# Side-chain substitutions in a minibinder for an E2 ubiquitin-conjugating enzyme

A binder for this site must fit a chemically mixed surface, where β-strands bearing hydrophobic and small polar side chains lie beside charged loops and the end of a helix. The problem is to cover the nonpolar patches without stranding polar groups. The target is an E2 ubiquitin-conjugating enzyme from Pentapetalae, and the binder is a helical protein of 72 residues. All structures and outcomes here are computed, and none is measured.

Target sequence: MASQASLLLQKQLKDLCKHPVDGFSAGLVDETNIFEWSVTIIGPPDTLYEGGFFNAIMSFPSNYPNSPPSVKFTSEIWHPNVYPDGRVCISILHPPGDDPNGYELASERWTPVHTVESIVLSIISMLSGPNDESPANVEAAKEWRDRRDDFKKKVSRCVRKSQEML

Starting binder: ETYPERVVRIIRRKQAEGGPFSILELRKRVFVLRYLLKKAEKEGDEELQRQAREALRIVKAELAATEAAAAQ

Folding the sequences together gives this model.
Amino acid sequence: MASQASLLLQKQLKDLCKHPVDGFSAGLVDETNIFEWSVTIIGPPDTLYEGGFFNAIMSFPSNYPNSPPSVKFTSEIWHPNVYPDGRVCISILHPPGDDPNGYELASERWTPVHTVESIVLSIISMLSGPNDESPANVEAAKEWRDRRDDFKKKVSRCVRKSQEML
Amino acid sequence: ETYPERVVRIIRRKQAEGGPFSILELRKRVFVLRYLLKKAEKEGDEELQRQAREALRIVKAELAATEAAAAQ
């Protein structure tokens, strides 16, 4: 029996196959499990990540789209908004706060309108513009802010490794 | 060895071993090869264009065969 989450994700998979999006490719880790997606992101042009091929896993909850997926890079990536273990920390992947009055002041948290495509495009945007004020990786944020050459060296190593792993 | 050359080598070795092929892996190879082909066209790199086109033909054929087998 197909759930709402499963039906929505199946439609998104078909749509991405019919209308590929520049900058990433998405598919299923295992064709029998619609809730586990493998994504390959090309490092955006004119960024330190340019030319990299970064792999990530998107894991969808059974109540998608009410709750966000988790996204975890499996490629090594040095970025202020990516935890050292690879988990992506951006606002659209954070569930709405406990707001019993139904009023939400922060417009950037998870909403049910988000799709695989919109989430991945937000991650690509994150690569172009790190947010070092609330970092997931404190050391990367310090390097980004204070030791940009060291940051560039580590990102360059990540880019090279991502190409070697292809 | 360029990426297209490596992909051809990997695919041919796996064909000789009788598989198995992953649909996910093959689709990723197509995606990367298409990116490299567009880049090679922009840069005027005729040899890389040739290599990427040949690799794409080989990978797309294997992907189609793998998808057909999975549908049975």

The starting design lays its second helix across the target's strands, while its first helix reaches the target's C-terminal Leu166. Each round alters the binder and is compared with the best design so far.

## Round 1: tyrosine in place of Arg27, glutamate in place of Phe31

In the binder's second helix, Arg27 has no steady partner, whereas Phe31 rests on target Gly23, Phe24, Ser25, Thr40 and Ile42. Applied to the starting design, the pair is predicted to disfavor binding strongly. No reliable pose emerges, and the effects of the two substitutions cannot be separated here.

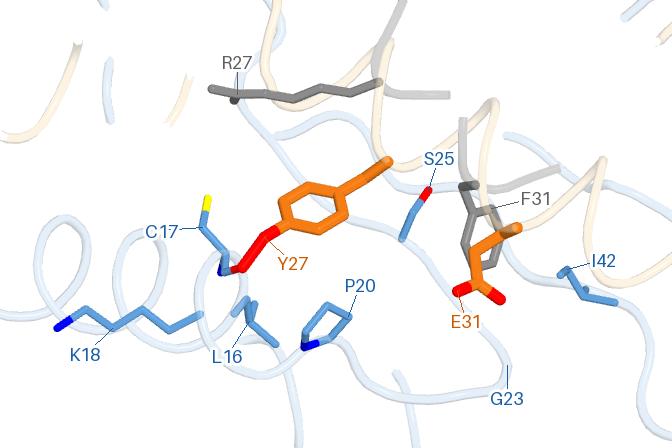
Tyrosine in place of Arg27 and glutamate in place of Phe31 near target Gly23, Ser25 and Ile42, with old side chains gray, new ones orange and target residues blue. Here and below, any dashes link polar atoms that lie close in one sampled model; the text follows the consensus of the predictions, so the two can differ.

## Round 2: histidine in place of Phe31

Histidine alone replaces the phenyl ring on that same patch. The computed outcome is strongly negative for binding, again without a dependable pose. Histidine is aromatic but smaller and more polar, which suggests that the patch needs a nonpolar partner.

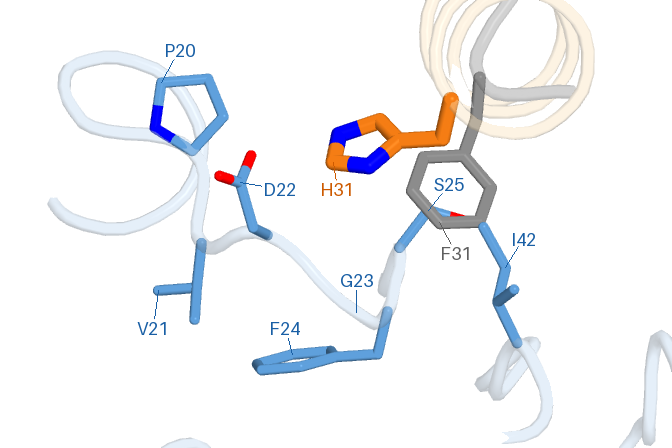
Histidine in place of Phe31, near target Phe24, Ser25 and Ile42.

## Round 3: leucine in place of Arg6

Arg6, in the binder's first helix, only grazes target Gln163, Glu164 and Leu166. As far as predicted binding goes, leucine is neutral. It packs against target Gln163 and Glu164, but binder Tyr3 and Leu24 lose contacts as others form, so gains and losses may cancel.

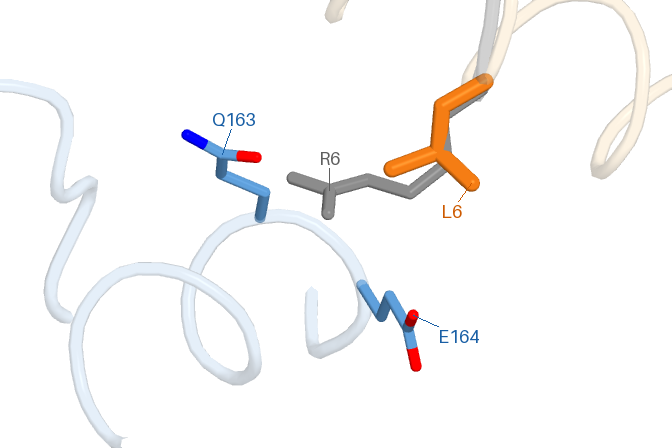
Leucine in place of Arg6 beside target Gln163 and Glu164, with the old binder superposed on the new pose.

## Round 4: glutamate in place of Phe31

Glutamate now replaces the ring over target Phe24 and Ile42 with no accompanying substitution. In this variant, the binder's modelled hold is much weaker. Glutamate scarcely reaches the patch, and a new salt bridge from binder Arg34 to target Asp22 does not compensate. A carboxylate probably prefers water to this surface, which could also account for round 1.

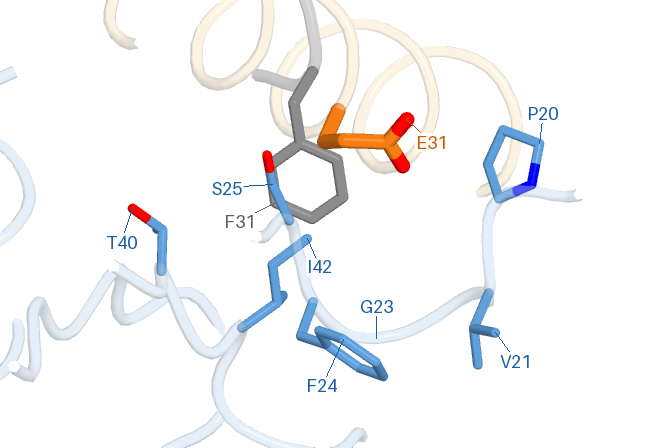
Glutamate in place of Phe31, near target Phe24, Ser25, Thr40 and Ile42.

## Round 5: glycine in place of Leu24, phenylalanine in place of Lys28

In the binder's second helix, Leu24 packs against target Gly27 and Ser38, and Lys28 hydrogen-bonds to target Asn55. Applied to this binder, the pair is predicted to be neutral. Glycine makes no lasting contact, while phenylalanine lies on target Thr40 and Leu166. The new packing may offset the losses, although neither substitution is tested alone.

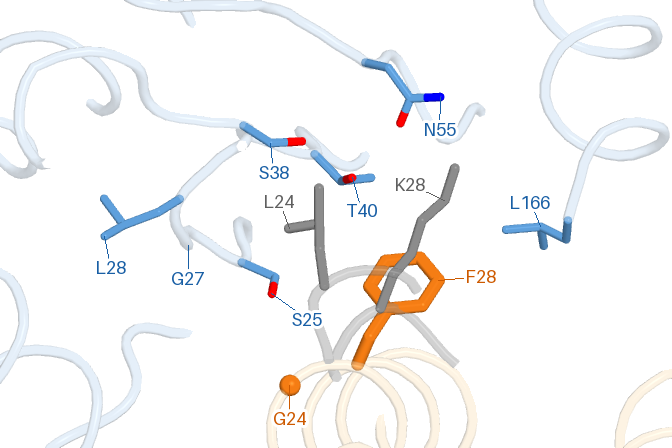
Glycine in place of Leu24 and phenylalanine in place of Lys28, near target Ser38, Thr40, Asn55 and Leu166.

## Round 6: arginine in place of Tyr3

Tyr3, near the binder's N-terminus, packs against target Leu166. Applied to the best design so far, arginine is predicted to disfavor binding. It keeps that contact and adds a hydrogen bond to target Gln163, while binder Leu24 leaves target Gly27. An exposed hydrogen bond may be worth less than the ring's broad, rigid face.

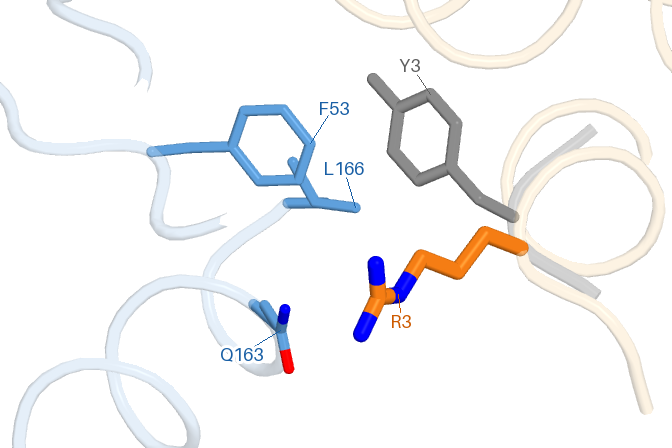
Arginine in place of Tyr3, near target Phe53, Gln163 and Leu166.

## Round 7: tyrosine in place of Lys28

This substitution removes the amine that bonds to target Asn55. The computed outcome is sharply negative for binding. Tyrosine packs on target Thr40 and Leu166, as phenylalanine does in round 5, so the contacts do not explain the difference. Its hydroxyl, or the retained binder Leu24, may make the ring harder to accommodate.

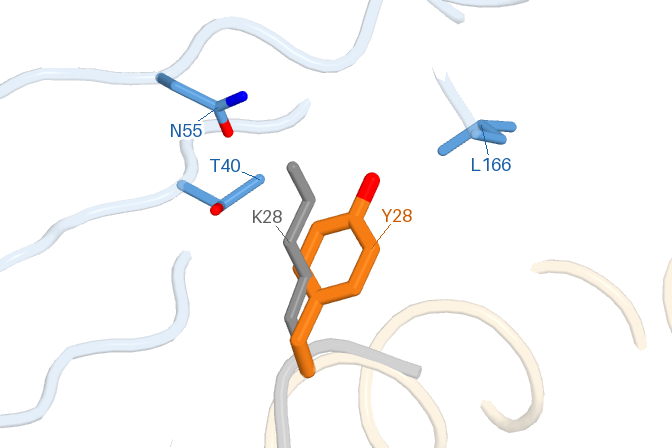
Tyrosine in place of Lys28, near target Thr40, Asn55 and Leu166.

## Round 8: alanine in place of Leu24, isoleucine in place of Lys28

The binder's contacts with target Gly27, Ser38 and Asn55 are again altered together. As far as predicted binding goes, the pair is highly detrimental. Alanine only brushes target Leu28, and isoleucine hardly meets target Ser38 and Thr40. Unlike in round 5, little seems to replace what is removed.

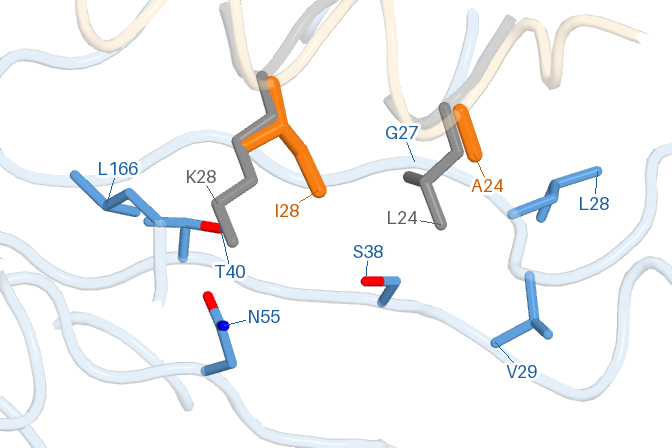
Alanine in place of Leu24 and isoleucine in place of Lys28, near target Leu28, Ser38, Thr40 and Asn55.

## Round 9: glutamine in place of Glu25

Glu25, in the binder's second helix, has no steady contact with the target. In the glutamine variant, the modelled hold is stronger, and this becomes the best design so far. Glutamine lightly touches target Met165 and Leu166. Binder Tyr3 gains target Phe53 and a hydrogen bond to the Leu166 backbone, although binder Leu24 and Val32 each lose a contact. Removing a negative charge plausibly eases the approach to the target's terminal carboxylate.

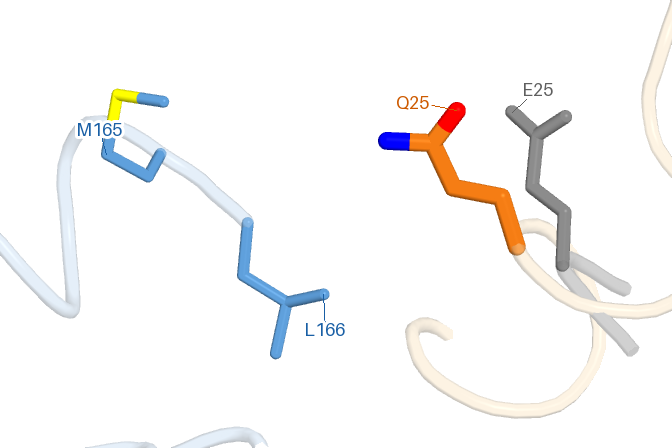
Glutamine in place of Glu25, near target Met165 and Leu166.

## Round 10: alanine in place of Leu24

In the design carrying Gln25, binder Leu24 packs against target Ser38. Applied to this binder, alanine is predicted to be very detrimental. It merely skims target Leu28, and binder Tyr3 loses its recent gains. Leucine's reach appears to help seat the binder, though round 5 shows that it can be spared when phenylalanine occupies position 28.

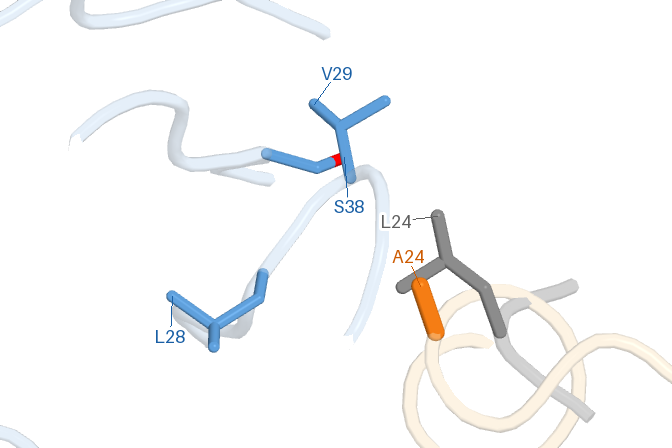
Alanine in place of Leu24, near target Leu28, Val29 and Ser38.

## Round 11: tyrosine in place of Phe31, threonine in place of Leu36

Binder Phe31 covers target Phe24, Ser25, Thr40 and Ile42, while Leu36, further along the helix, meets target Phe53. Applied to the best design so far, the pair is predicted to disfavor binding heavily. Tyrosine hydrogen-bonds to the target's Phe24 backbone but loses Thr40, and threonine has no steady partner. Lost packing at either position could be responsible.

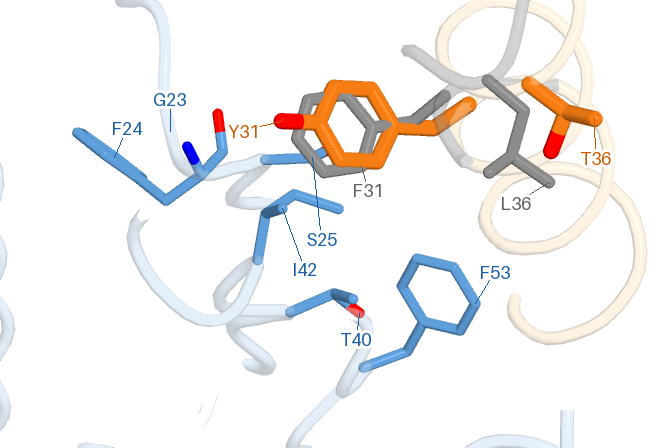
Tyrosine in place of Phe31 and threonine in place of Leu36, near target Phe24, Thr40, Ile42 and Phe53.

## Round 12: leucine in place of Phe31

An aliphatic side chain replaces the ring on target Phe24, Ser25, Thr40 and Ile42. The computed outcome is flat for binding, and phenylalanine stays. Leucine keeps those partners, but the pose shifts: binder Tyr3 leaves target Phe53, while binder Arg6 bonds to the target's Leu166 backbone. In this design, a smaller nonpolar side chain apparently suffices.

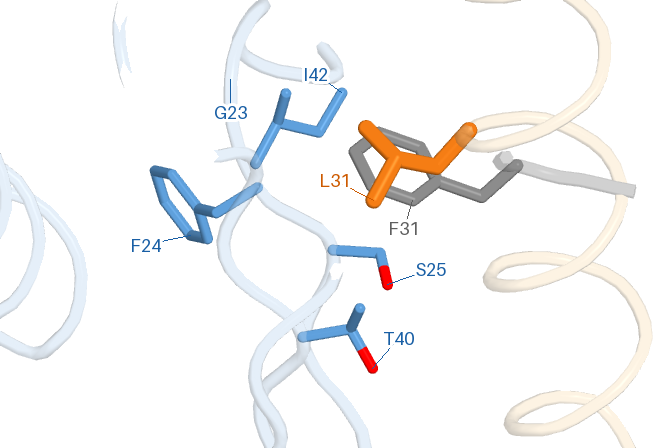
Leucine in place of Phe31, near target Phe24, Ser25, Thr40 and Ile42.

## Round 13: lysine in place of Glu46

Glu46 lies in the binder's third helix and has no steady target contact. As far as predicted binding goes, the charge reversal is neutral. Lysine finds no partner either, presumably because the position is too remote.

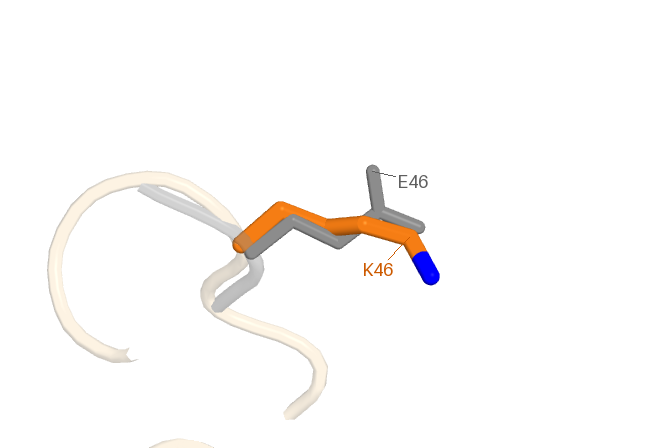
Lysine in place of Glu46, with no target residue close enough to be drawn.

## Round 14: alanine in place of Lys28, histidine in place of Leu36

Binder Lys28 now hydrogen-bonds to target Ser38, Thr40 and Asn55 and packs on Leu166, while binder Leu36 touches target Phe53. In the double variant, the modelled hold is far weaker. The pose shifts, placing alanine against target Ile42 and Phe53, and histidine makes no stable contact. Losing the polar network, the leucine's packing or both may dislodge the helix.

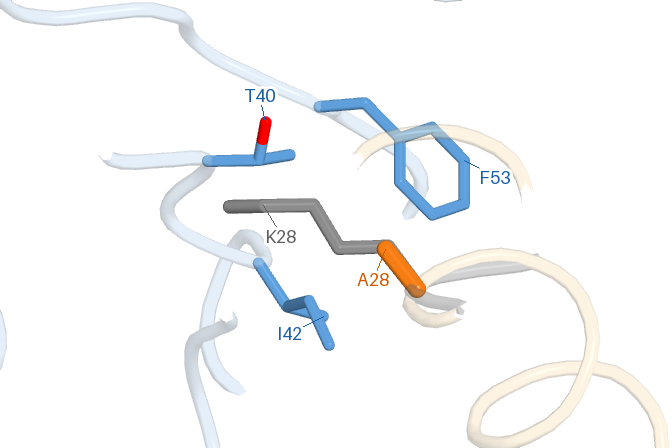
Alanine in place of Lys28 near target Thr40, Ile42 and Phe53, with the old binder superposed on the new pose.

## Round 15: leucine in place of Val32

Val32, in the binder's second helix, packs against target Phe53. Applied to this binder, leucine is predicted to be markedly detrimental. It reaches target Ile42 as well, but binder Tyr3 loses target Phe53, and both Tyr3 and Lys28 lose contacts with target Leu166. The extra bulk probably holds its neighbours away.

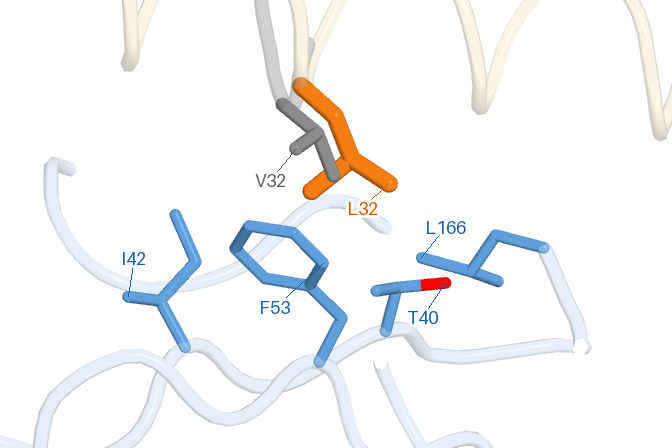
Leucine in place of Val32, near target Ile42, Phe53 and Leu166.

## Round 16: alanine in place of Val7, leucine in place of Phe21

Neither Val7, in the binder's first helix, nor Phe21, in the following loop, contacts the target steadily. Applied to the best design so far, the pair is predicted to favor binding strongly, and both are carried forward. Alanine packs on target Phe53, while leucine has no target partner. Binder Tyr3 trades target Leu166 for Glu50 and Gly51, and binder Arg6 approaches the like-charged target Arg160. The smaller residue at position 7 may let the helix settle closer, though this round cannot divide the credit.

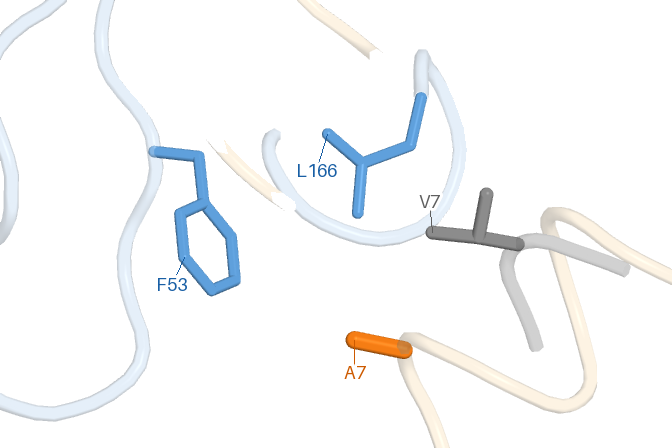
Alanine in place of Val7 near target Phe53 and Leu166, with the old binder superposed on the new pose.

## Round 17: leucine in place of Phe31

In the design carrying Ala7, Leu21 and Gln25, binder Phe31 still covers target Phe24, Ser25, Thr40 and Ile42. The computed outcome for leucine is strongly negative for binding. Those contacts persist, but the pose shifts and binder Tyr3 loses target Glu50, Gly51 and Phe53. A shift that is tolerable in round 12 now seems to forfeit the first helix's improved placement.

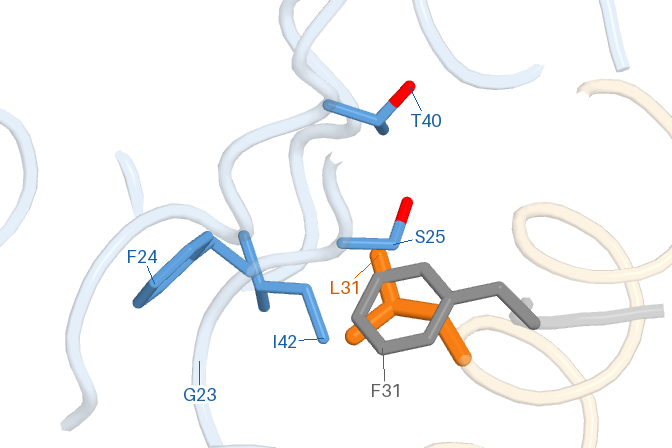
Leucine in place of Phe31, near target Gly23, Phe24, Ser25, Thr40 and Ile42.

## Round 18: valine in place of Ile10, glutamate in place of Leu24

Ile10, in the binder's first helix, packs on target Gln163 and Glu164, and binder Leu24 on target Val29 and Ser38. As far as predicted binding goes, the pair is severely detrimental. Valine loses steady contact, glutamate hydrogen-bonds to target Ser38 but leaves Val29, and binder Tyr3 withdraws from target Glu50 and Gly51. Reduced packing at either position could be the cause.

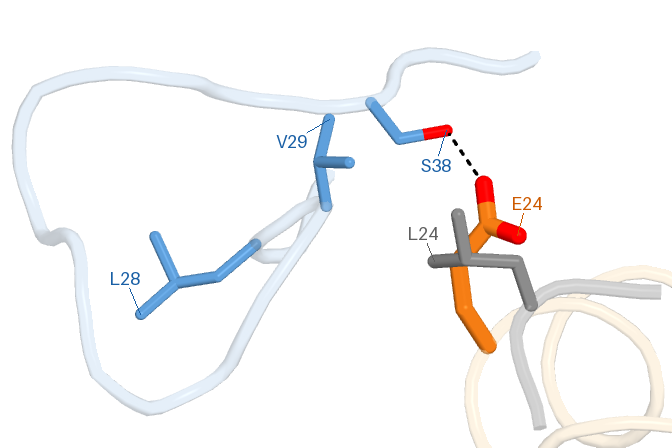
Glutamate in place of Leu24, near target Leu28, Val29 and Ser38.

## Round 19: valine in place of Ala7

Valine returns where binder Ala7 packs on target Phe53, with binder Leu21 retained. In this variant, the modelled hold is much weaker. Valine only grazes target Leu166, and binder Tyr3 loses target Glu50, Gly51 and Phe53. This isolates alanine as important to the gain in round 16, probably because a branched side chain obstructs close approach.

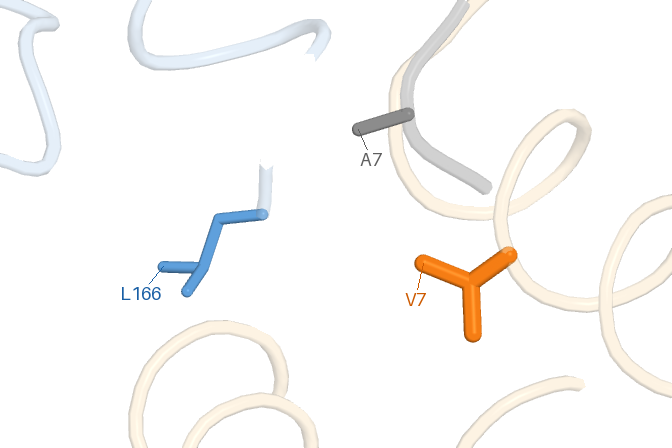
Valine in place of Ala7 near target Leu166, with the old binder superposed on the new pose.

## The resulting design

The best design overall is that of round 16, with alanine in place of Val7, leucine in place of Phe21 and glutamine in place of Glu25. It is predicted to bind far better than the starting design, and its interface is modelled with confidence.

Final binder: ETYPERAVRIIRRKQAEGGPLSILQLRKRVFVLRYLLKKAEKEGDEELQRQAREALRIVKAELAATEAAAAQ

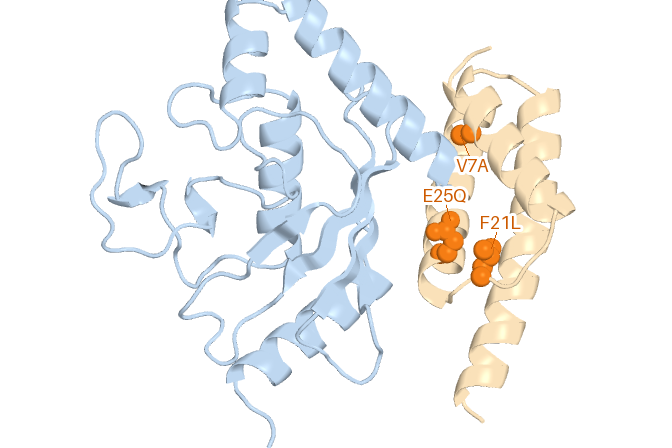
The whole final complex, with the target pale blue, the binder pale orange and side chains that differ from the start as orange spheres.

## What this target wants from a binder

The predictions favor a closely fitted nonpolar centre. Phenylalanine suits binder position 31, over target Phe24, Ser25, Thr40 and Ile42, and compact Val32 lies with Tyr35 against target Phe53. Leucine at position 24 reaches target Val29 and Ser38, and lysine at 28 bonds to target Asn55. On the first helix, a small alanine at 7 appears to let Tyr3 reach target Glu50, Gly51 and Phe53.

Around this centre, the predictions favor neutral glutamine at 25, which bonds to the target's Met165 backbone. Binder Lys14 and Arg29 bond to the target's C-terminal backbone, and Arg13 and Arg27 pair with target Glu164 and Glu31, respectively, although none of these is substituted alone.

The predictions disfavor polar or charged residues at 31, added bulk at 7 or 32, arginine at 3, tyrosine at 28, uncompensated shortening at 24 and an acid at 25. Even leucine at 31, tolerated in one design, is predicted to be costly once both helices are seated as in the final one.